The binder covers a surface of RnfH, a small protein from Pseudomonadota, that consists mostly of beta strands, bordered by loops and a little of one helix. It offers a mix of aromatic side chains, charged groups and accessible backbone.

Target sequence: MKIGVVYALPSRQSWLSIDVPEGTTVKEAIQKSGILNQFPEIDLETQKVGIFGKAAALDAVVEEGARIEIYRPITVDPKTVKRRAAPEAPAAGGTES

The starting design is an antibody Fv: VH: QVQLQESGPGLVKPSETLSLTCTVSGFSITSDFNHWVRQAPGKGLEWLGVIESKGGALRNTPFTSRLTISVDTSKNQFSLKLSSVTAADTAVYYCARDGTQYFDHWGQGTLVTVSS VL: EIVLTQSPDFQSVTPKEKVTITCRASQSVFNILHWYQQKPDQSPKLLIKHATQSVSGIPSRFSGSGSGTDFTLTINSLEAEDAATYYCQQGNDGPWTFGQGTKLEIK

Structure prediction before any mutation:
């Protein structure tokens, strides 16, 4: 089944589409995509992931056509905690509109 | 059988919005990623962007301010709007199906000419 | 952005000859490089996927090789119908990019 894996940085973006077996989990899909080789700084123990802009567990089973998003690490500035209640941005290759 | 077909006006005036629709058959748009690619006359291929069935899209960097890609799953269609067009946007526009990081099926293409 | 540079830009060839077209990537794309054939007034047609993998319905005279940054499309025993423009494409890193194309003409 076809799925997507996305990770975006301010100056670099990746959208990978891969074929995986039915029953593949979010974690397995990220590992099979090769995105961790492209971005060795990704740490799935500390970074949140989502499907279609909504948070997802690493052991969740992915459905065909799903887009898995790896979010950048959450950085909390002690001086500015809660300066905005913005949700975590979905991974957006290139630009958000 | 998998088919993609572009439709829309073949002539657009400068500064206006180019609008195209791709109608797909032989597969469900809900299970796929779909792309727009263009080719200026006598030039090479240029990737414009990709969209998934819930409306998430990635657009090529030069087009981020002018390009909108959208999807209508009830009609099995996805669409392109390119605003503020110039003569440089004259091209054959293709829709294409994602085949895991390549394009396995292409529409036949539609020529859009930007001219006064 | 990953730049793909093809060589040659143009080649005039005789039927039954072996033809090679190269594609060089500005950084590694691993095996995520694909080849297309485009005839005049037609859509591109996939020939080779993931550097070396055959595509159903494509004649066996077409083969691909390479990995990383250096890739080759080979046409063994060229046929007249192979007159076309050939493109490589990478899908490893967004934005996805194409080579500038290689035009083959038959003598």
């Amino acid at each position: 089944m076809k799925i997507g894996v996305v990770y975006a940085l301010p100056s670099r973006q990746s959208w990978l589409s891969i074929d995986v077996p039915e029953g593949t989990t979010v974690k397995e899909a990220i590992q099979k995509s090769g995105i961790l080789n492209q971005f060795p700084e990704i740490d799935l123990e500390t970074q949140k992931v989502g499907i279609f802009g909504k948070a997802a567990a690493l052991d969740a089973v992915v459905e065909e056509g799903a887009r898995i998003e790896i979010y950048r690490p959450i950085t909390v500035d002690p001086k500015t905690v809660k300066r905005r209640a913005a949700p975590e941005a979905p991974a957006a290759g290139g630009t958000e509109s | 059988q998998v088919q993609l077909q572009e439709s829309g006006p073949g002539l657009v005036k400068p500064s206006e919005t180019l609008s195209l629709t791709c109608t797909v058959s032989g597969f469900s748009i809900t299970s796929d990623f779909n792309h727009w690619v263009r080719q200026a006359p006598g030039k090479g291929l240029e990737w414009l962007g990709v969209i998934e069935s819930k409306g998430g899209a990635l657009r090529n960097t030069p087009f981020t301010s002018r390009l909108t890609i959208s999807v209508d799953t009830s009609k099995n269609q996805f669409s392109l709007k390119l605003s503020s067009v110039t003569a440089a946007d004259t091209a054959v526009y293709y829709c294409a199906r994602d085949g895991t990081q390549y394009f396995d099926h292409w529409g036949q293409g539609t020529l859009v000419t930007v001219s006064s | 952005e990953i730049v793909l540079t093809q060589s040659p830009d143009f080649q005039s060839v005789t039927p039954k000859e072996k033809v090679t077209i190269t594609c060089r990537a500005s950084q590694s794309v691993f095996n995520i490089l694909h080849w297309y054939q485009q005839k005049p007034d037609q859509s591109p047609k996939l020939l080779i996927k993931h550097a070396t993998q055959s595509v159903s319905g494509i004649p066996s005279r077409f083969s691909g090789s390479g990995s990383g940054t250096d890739f080759t499309l080979t046409i063994n025993s060229l046929e007249a119908e192979d007159a076309a423009t050939y493109y490589c494409q990478q899908g490893n890193d967004g934005p996805w990019t194409f080579g500038q194309g290689t035009k083959l003409e038959i003598k």

Every structure and outcome here comes from computational prediction, and none has been measured. Numbering runs sequentially along each chain and follows no antibody scheme. Binder residues are marked VH or VL. Each step is made on, and compared with, the best design so far, which I call the reference.

Step 1 changes F to T at VH position 33 and W to N at VL position 96. VH F33 lies against target K2, I3, G4, W15, S17 and G65, while VL W96 only grazes target W15 and S17. The variant ranks worse than the starting design and has no reliable pose. Threonine probably cannot cover the patch under the phenyl ring, though the lost tryptophan may also matter.

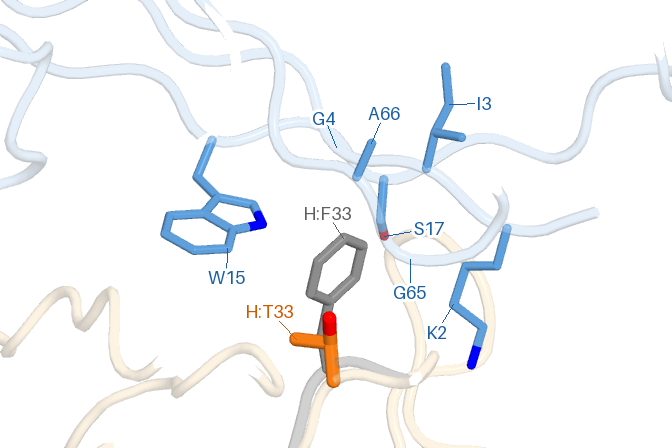
F to T at VH position 33, overlaid on the reference pose, with the old side chain gray, the new one orange and target residues including G4 and W15 blue. Here and below, any dashes link polar atoms that lie close in one sampled model; the text counts only contacts that most of the models share.

Step 2 pairs F to Y at VH position 33 with V to M at VH position 50. Both original residues touch target W15. This combination scores below the reference. Its placement is uncertain, but both substitutions add bulk, so crowding around that tryptophan is a reasonable guess.

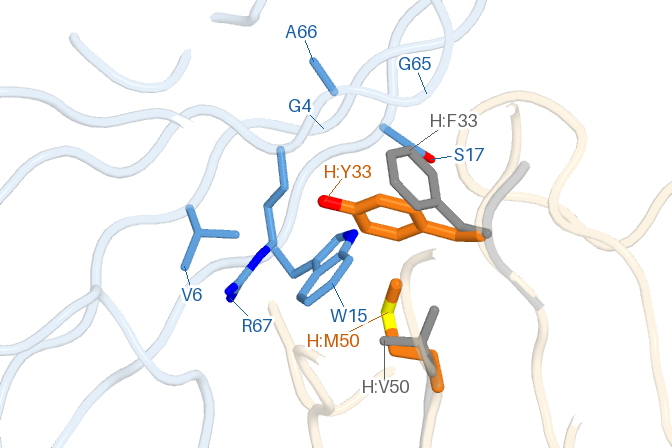
F to Y at VH position 33 and V to M at VH position 50, overlaid on the reference pose near target G4, W15 and R67.

In step 3, VH takes G to R at position 56 and R to L at position 59. The glycine brushes target W15 and R67, and the arginine brushes E96 and S97 in the target's tail. The result ranks worse, with no dependable binding geometry. A new positive charge near target R67 could be unfavorable, as could losing glycine's backbone freedom.

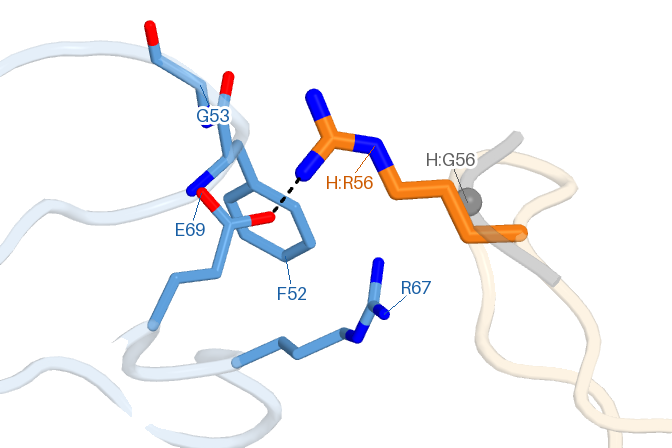
G to R at VH position 56, with target F52, R67 and E69.

Step 4 makes a single substitution, F to Q at VH position 33, replacing the ring that sits over target G4 and its neighbors. The variant is expected to be a weaker binder. No clear pose emerges, but this time the loss belongs to one position. Target G4 has no side chain, and a flat ring likely suits that shallow spot better than a flexible amide does.

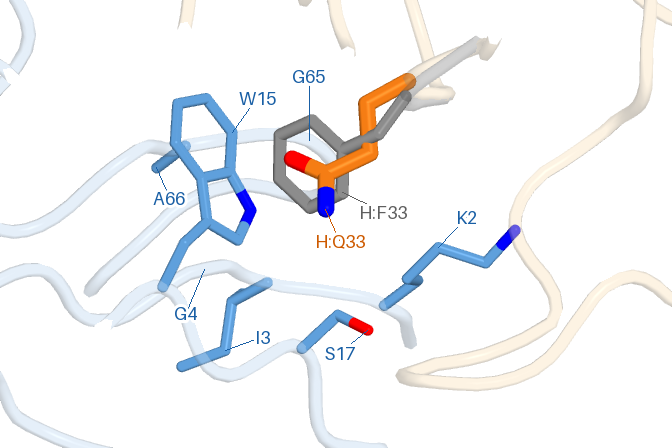
F to Q at VH position 33, placed on the reference pose beside target G4, W15 and S17.

Step 5 combines S to A at VH position 53 with N to L at VL position 92. The serine lightly touches target F52, and the asparagine hydrogen bonds to target Q38. The pair scores below the reference and cannot be placed with confidence. Leucine's side chain cannot hydrogen bond, which may contribute, but the serine hydroxyl disappears too.

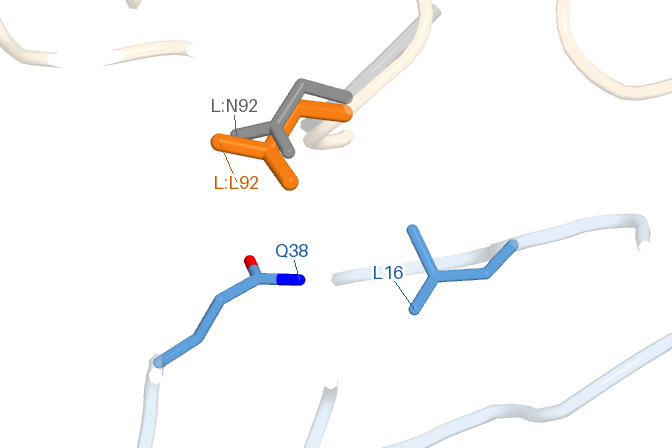
N to L at VL position 92, with target L16 and Q38.

Step 6 alters VH with D to N at position 32, F to S at position 33 and T to Y at position 100. The aspartate forms a salt bridge with target K2, the phenylalanine covers the patch around target G4, and the threonine meets target K2, S17, I18 and D19. The design ranks worse, and its contacts are unresolved. Losing both the charge and the ring is a plausible cause, leaving the tyrosine's effect unknown.

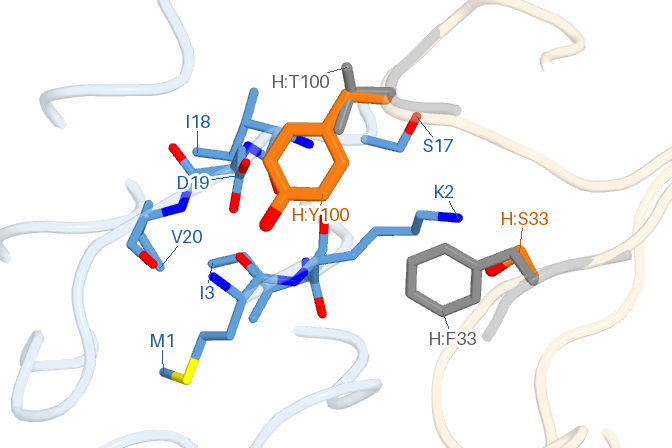
F to S at VH position 33 and T to Y at VH position 100, overlaid on the reference pose near target K2, S17 and D19.

Step 7 brings G to E at VH position 56 and L to F at VH position 58. The glycine lies near target W15 and R67, and the leucine rests on target Q13 and W15. Weaker binding is predicted, without a trustworthy pose. Variants with either charge at VH position 56 have now lost ground, which could reflect a need for glycine, although neither substitution comes alone.

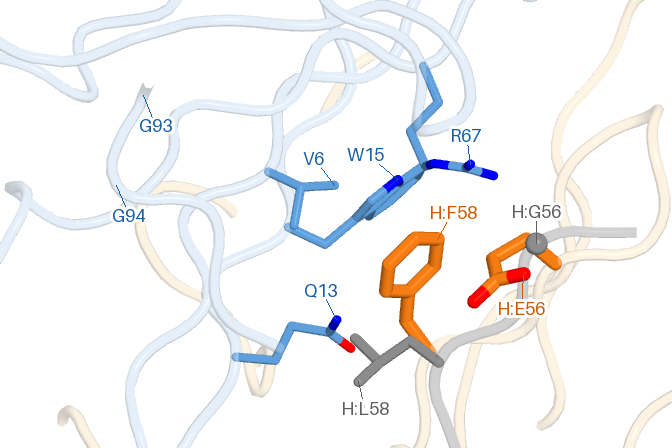
G to E at VH position 56 and L to F at VH position 58, with target Q13, W15 and R67.

Step 8 changes G to R at VH position 99 and D to G at VL position 93. The glycine just reaches target K2, while the aspartate makes a salt bridge with target R12. This variant scores below the reference. The model settles on no pose, but both substitutions make the binder more positive near basic target residues, a likely disadvantage.

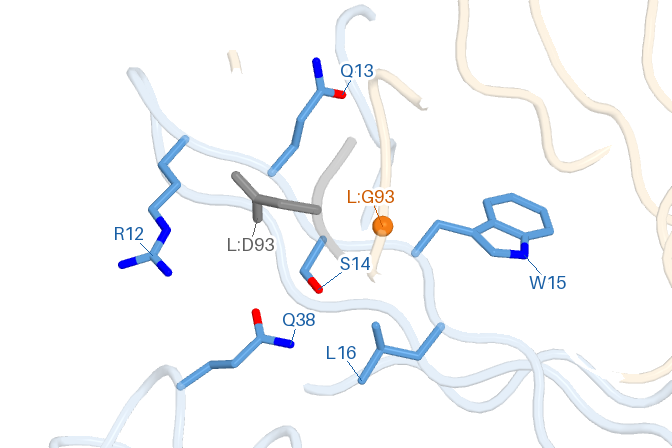
D to G at VL position 93, placed on the reference pose near target R12, Q13 and S14.

Step 9 tries F to D at VH position 33 with R to K at VH position 59. The ring contacts the target strands around G4 and W15, and the arginine skims the target's tail. The outcome is a worse ranking, with no convincing complex. Given step 4, I suspect the lost ring more than the conservative lysine.

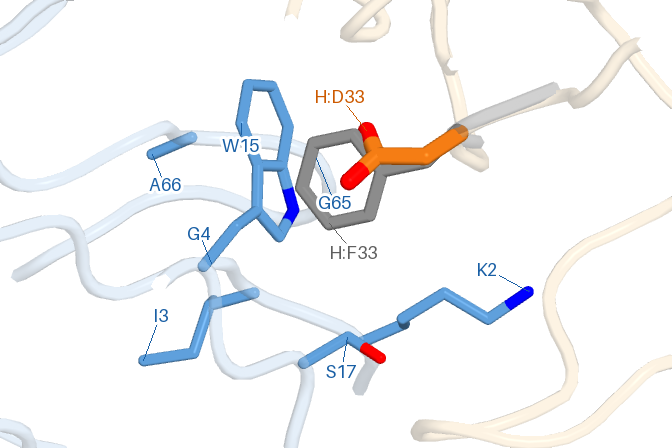
F to D at VH position 33, overlaid on the reference pose with target K2, G4 and W15.

Step 10 introduces N to W at VH position 34 and N to Y at VL position 92. VH N34 has no consistent target contact, whereas VL N92 hydrogen bonds to target Q38. The variant ranks better and becomes the reference, carrying both substitutions forward. VL Y92 lies against target Q38 and makes a hydrogen bond to it involving backbone, while VH W34 has no steady contact either. The ring may give the glutamine a broader surface than asparagine or leucine does, and the tryptophan may support the binder internally, but their contributions cannot be separated.

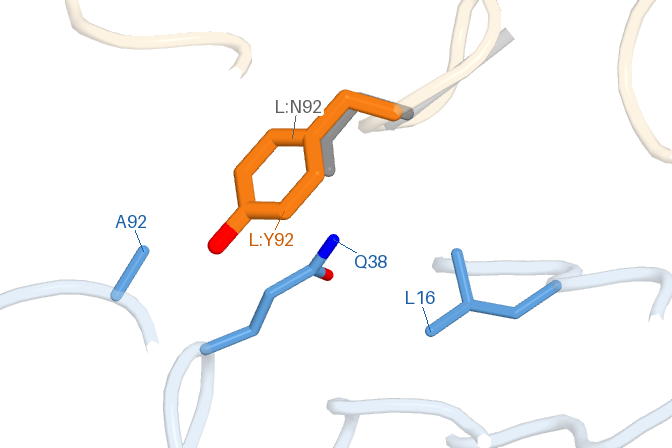
N to Y at VL position 92, with target L16 and Q38.

Step 11 makes E to V at VH position 52 and G to N at VL position 94. The glutamate touches target W15 and F52 and forms a salt bridge with target R67; the glycine now only grazes target Q13 and S14. The design scores far below the new reference and lacks a reliable pose. Valine cannot pair with arginine, making the lost charge a natural suspect, though asparagine may also disturb the VL loop.

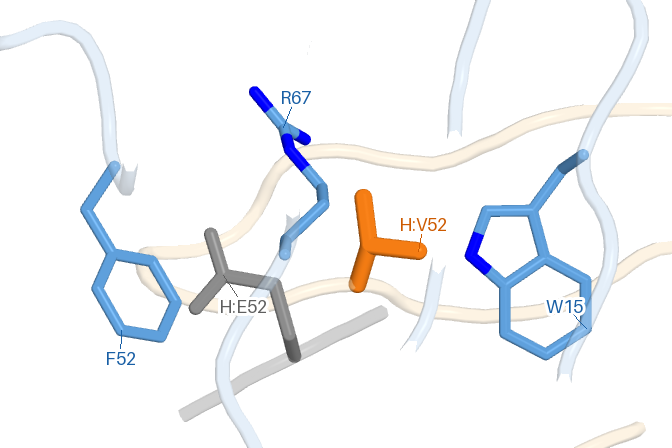
E to V at VH position 52, with target W15, F52 and R67.

Step 12 combines E to D at VH position 52, K to R at VH position 54 and F to G at VL position 30. The glutamate pairs with target R67, the lysine leans on target F52, and the phenylalanine has no regular target partner. This design is expected to be a stronger binder, so all three enter the reference. VH D52 keeps the salt bridge and the contacts with target W15 and F52, VH R54 stays on target F52, and VL G30 makes no lasting contact. Arginine's flat guanidinium may suit the aromatic ring, but the unchanged contacts do not explain the gain.

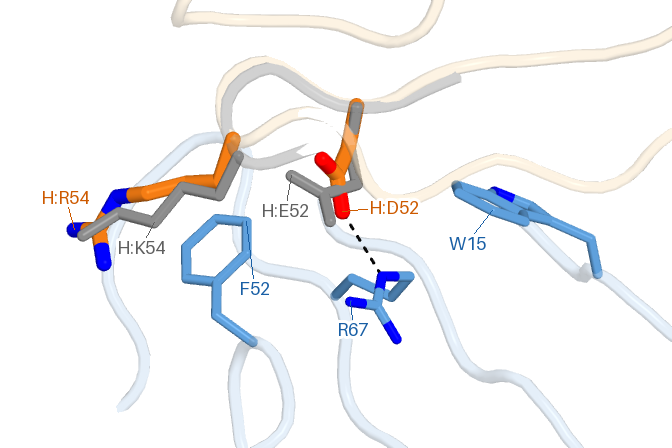
E to D at VH position 52 and K to R at VH position 54, with target W15, F52 and R67.

In step 13, VH receives V to L at position 50, D to Q at position 52 and D to T at position 98. VH V50 touches target W15, VH D52 pairs with target R67, and VH D98 has a salt bridge to target K2 plus hydrogen bonds to target K2 and S17. The variant ranks far worse, with no credible placement. Removing the acids that face both basic residues is the likeliest reason, perhaps compounded by extra bulk at VH position 50.

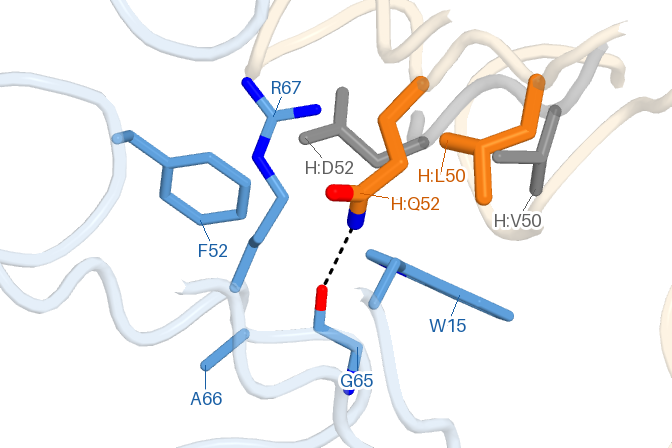
V to L at VH position 50 and D to Q at VH position 52, with target W15, F52 and R67.

Step 14 pairs D to G at VH position 32 with Y to F at VL position 92. The aspartate forms a salt bridge with target K2, and the tyrosine sits against target Q38. Much weaker binding is predicted. VL F92 preserves the tyrosine's contacts, but VH G32 hardly reaches target K2. VH D98 also loses its salt bridge to that lysine, and VH T100 comes away from target K2 and S17, although VH G99 gains a backbone hydrogen bond to the lysine. That pattern points toward the missing aspartate without isolating it.

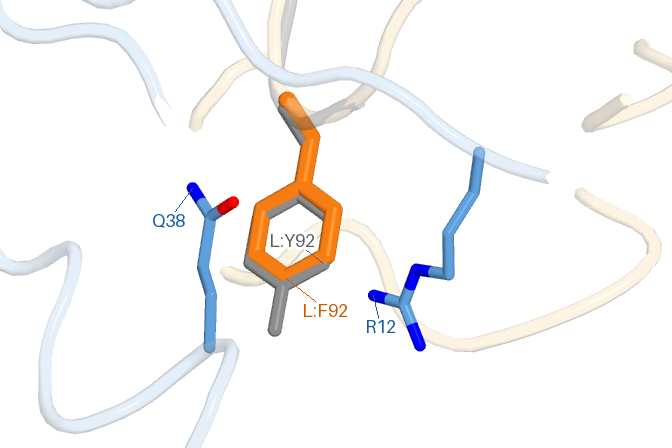
Y to F at VL position 92, with target R12 and Q38.

Step 15 changes only P to T at VL position 95, where the proline has no persistent target contact. The variant scores above the reference and replaces it. The threonine makes no steady contact either, but its neighbors rearrange: VL W96 now rests on target W15, VL D93 loses its salt bridge and packing with target R12, and VL G94 loses a backbone hydrogen bond to target Q13. Removing proline's constraint plausibly lets the loop settle against the tryptophan, outweighing those losses.

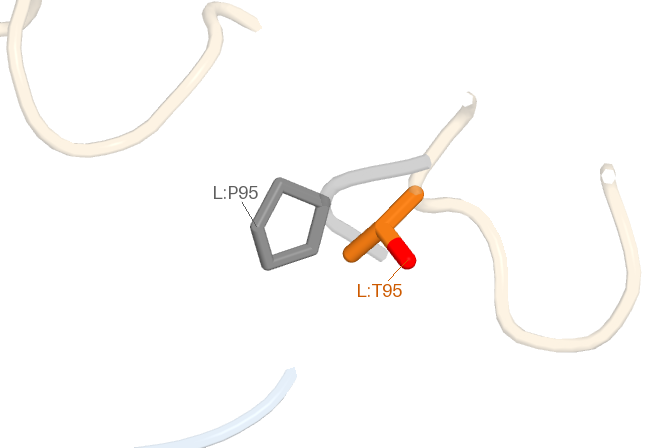
P to T at VL position 95, with no target residue close enough to be drawn.

Step 16 makes G to W at VH position 55 and L to V at VH position 58. The glycine skims T95 in the target's tail, and the leucine contacts target Q13 and W15. The result ranks far worse. VH V58 keeps those partners, while VH W55 spreads across target residues including V6, Y7, W15 and Y71 and hydrogen bonds to target E69. The pose shifts, however: VH R54 gains a salt bridge to target E69, but VH S31 leaves target E64 and VH D32 no longer lies against target K2. The bulky ring seems to gain its contacts at the expense of the original fit.

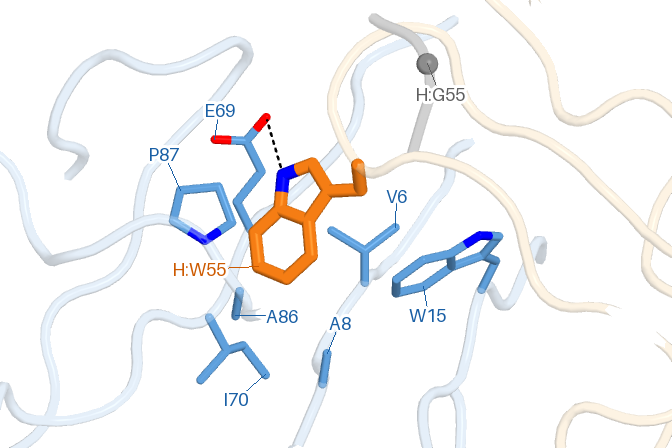
G to W at VH position 55, with the old binder overlaid on the new pose near target V6, W15 and E69.

Step 17 changes D to E at VH position 52 and G to F at VL position 30, restoring the starting residues there. The aspartate contacts target W15, F52 and R67, while the glycine has no stable target partner. This design ranks better and becomes the reference. VH E52 keeps the same partners and salt bridge, and VL F30 stays off the interface. Elsewhere, VH F33 loses contact with target A66, and VH Q101 loses a backbone hydrogen bond to target S17. None of this explains the gain, but it suggests that step 12 may owe more to VH R54 than to its other substitutions.

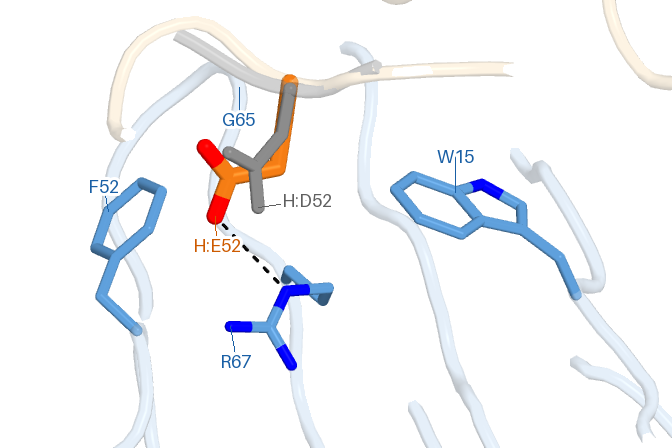
D to E at VH position 52, with target W15, F52 and R67.

Step 18 combines S to G at VH position 31 with E to Y at VH position 52. The serine hydrogen bonds to target E64, and the glutamate pairs with target R67. The variant scores far below the reference, and its pose is undetermined. Both side-chain interactions are presumably lost. As in steps 11 and 13, a large drop accompanies removal of the acid at VH position 52, though always alongside other substitutions.

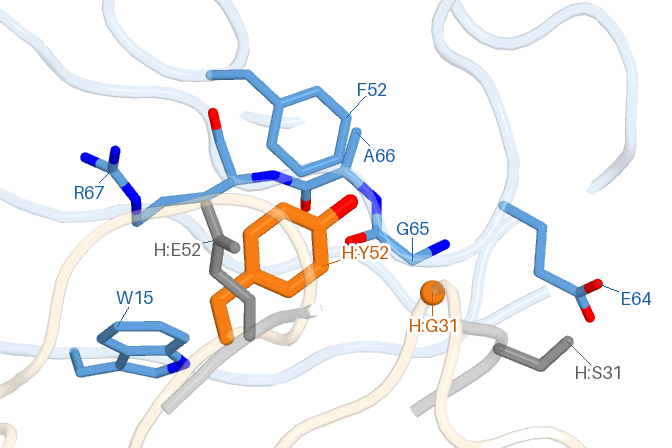
S to G at VH position 31 and E to Y at VH position 52, overlaid on the reference pose near target W15, E64 and R67.

The best design overall is the one from step 17: VH: QVQLQESGPGLVKPSETLSLTCTVSGFSITSDFWHWVRQAPGKGLEWLGVIESRGGALRNTPFTSRLTISVDTSKNQFSLKLSSVTAADTAVYYCARDGTQYFDHWGQGTLVTVSS VL: EIVLTQSPDFQSVTPKEKVTITCRASQSVFNILHWYQQKPDQSPKLLIKHATQSVSGIPSRFSGSGSGTDFTLTINSLEAEDAATYYCQQGYDGTWTFGQGTKLEIK

It ranks far better than the start, and its interface is predicted with confidence. It differs by N to W at VH position 34, K to R at VH position 54, N to Y at VL position 92 and P to T at VL position 95.

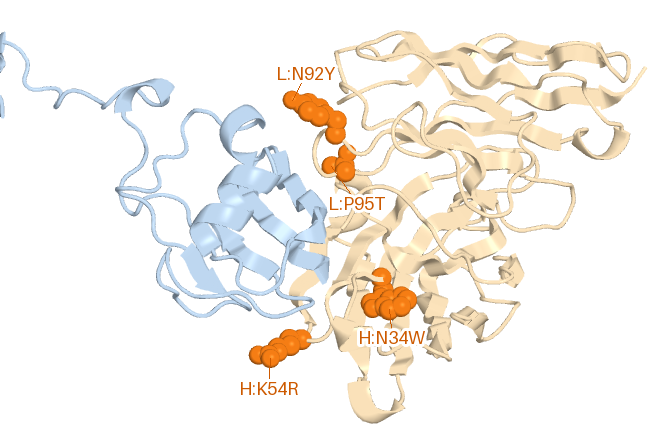
The whole final complex, with the target pale blue, the binder pale orange and side chains that differ from the start as orange spheres.

For this target, the predictions favor a closely fitted nonpolar center flanked by acids. VH F33 covers the patch around target G4, and every variant replacing it ranks worse. VH V50, VH L58 and VL W96 surround target W15. VH D32 and D98 pair with target K2, while an acid at VH position 52 pairs with target R67; either acid makes that bridge, and the best design has glutamate.

Around that center, the favored arrangement has VH S31 hydrogen bonding to target E64, VH R54 on target F52 and an aromatic ring at VL position 92 against target Q38. VH T100 lies on target K2, S17 and I18, while VH Q101, VL D93 and VL G94 hydrogen bond along the target strand from S14 to S17. Threonine is preferred to proline at VL position 95, apparently through loop shape. The predictions argue against neutralizing the VH acids, adding positive charge near target K2 or R67, and putting large side chains on the loop glycines, with the caveat that those warnings rest on combined substitutions.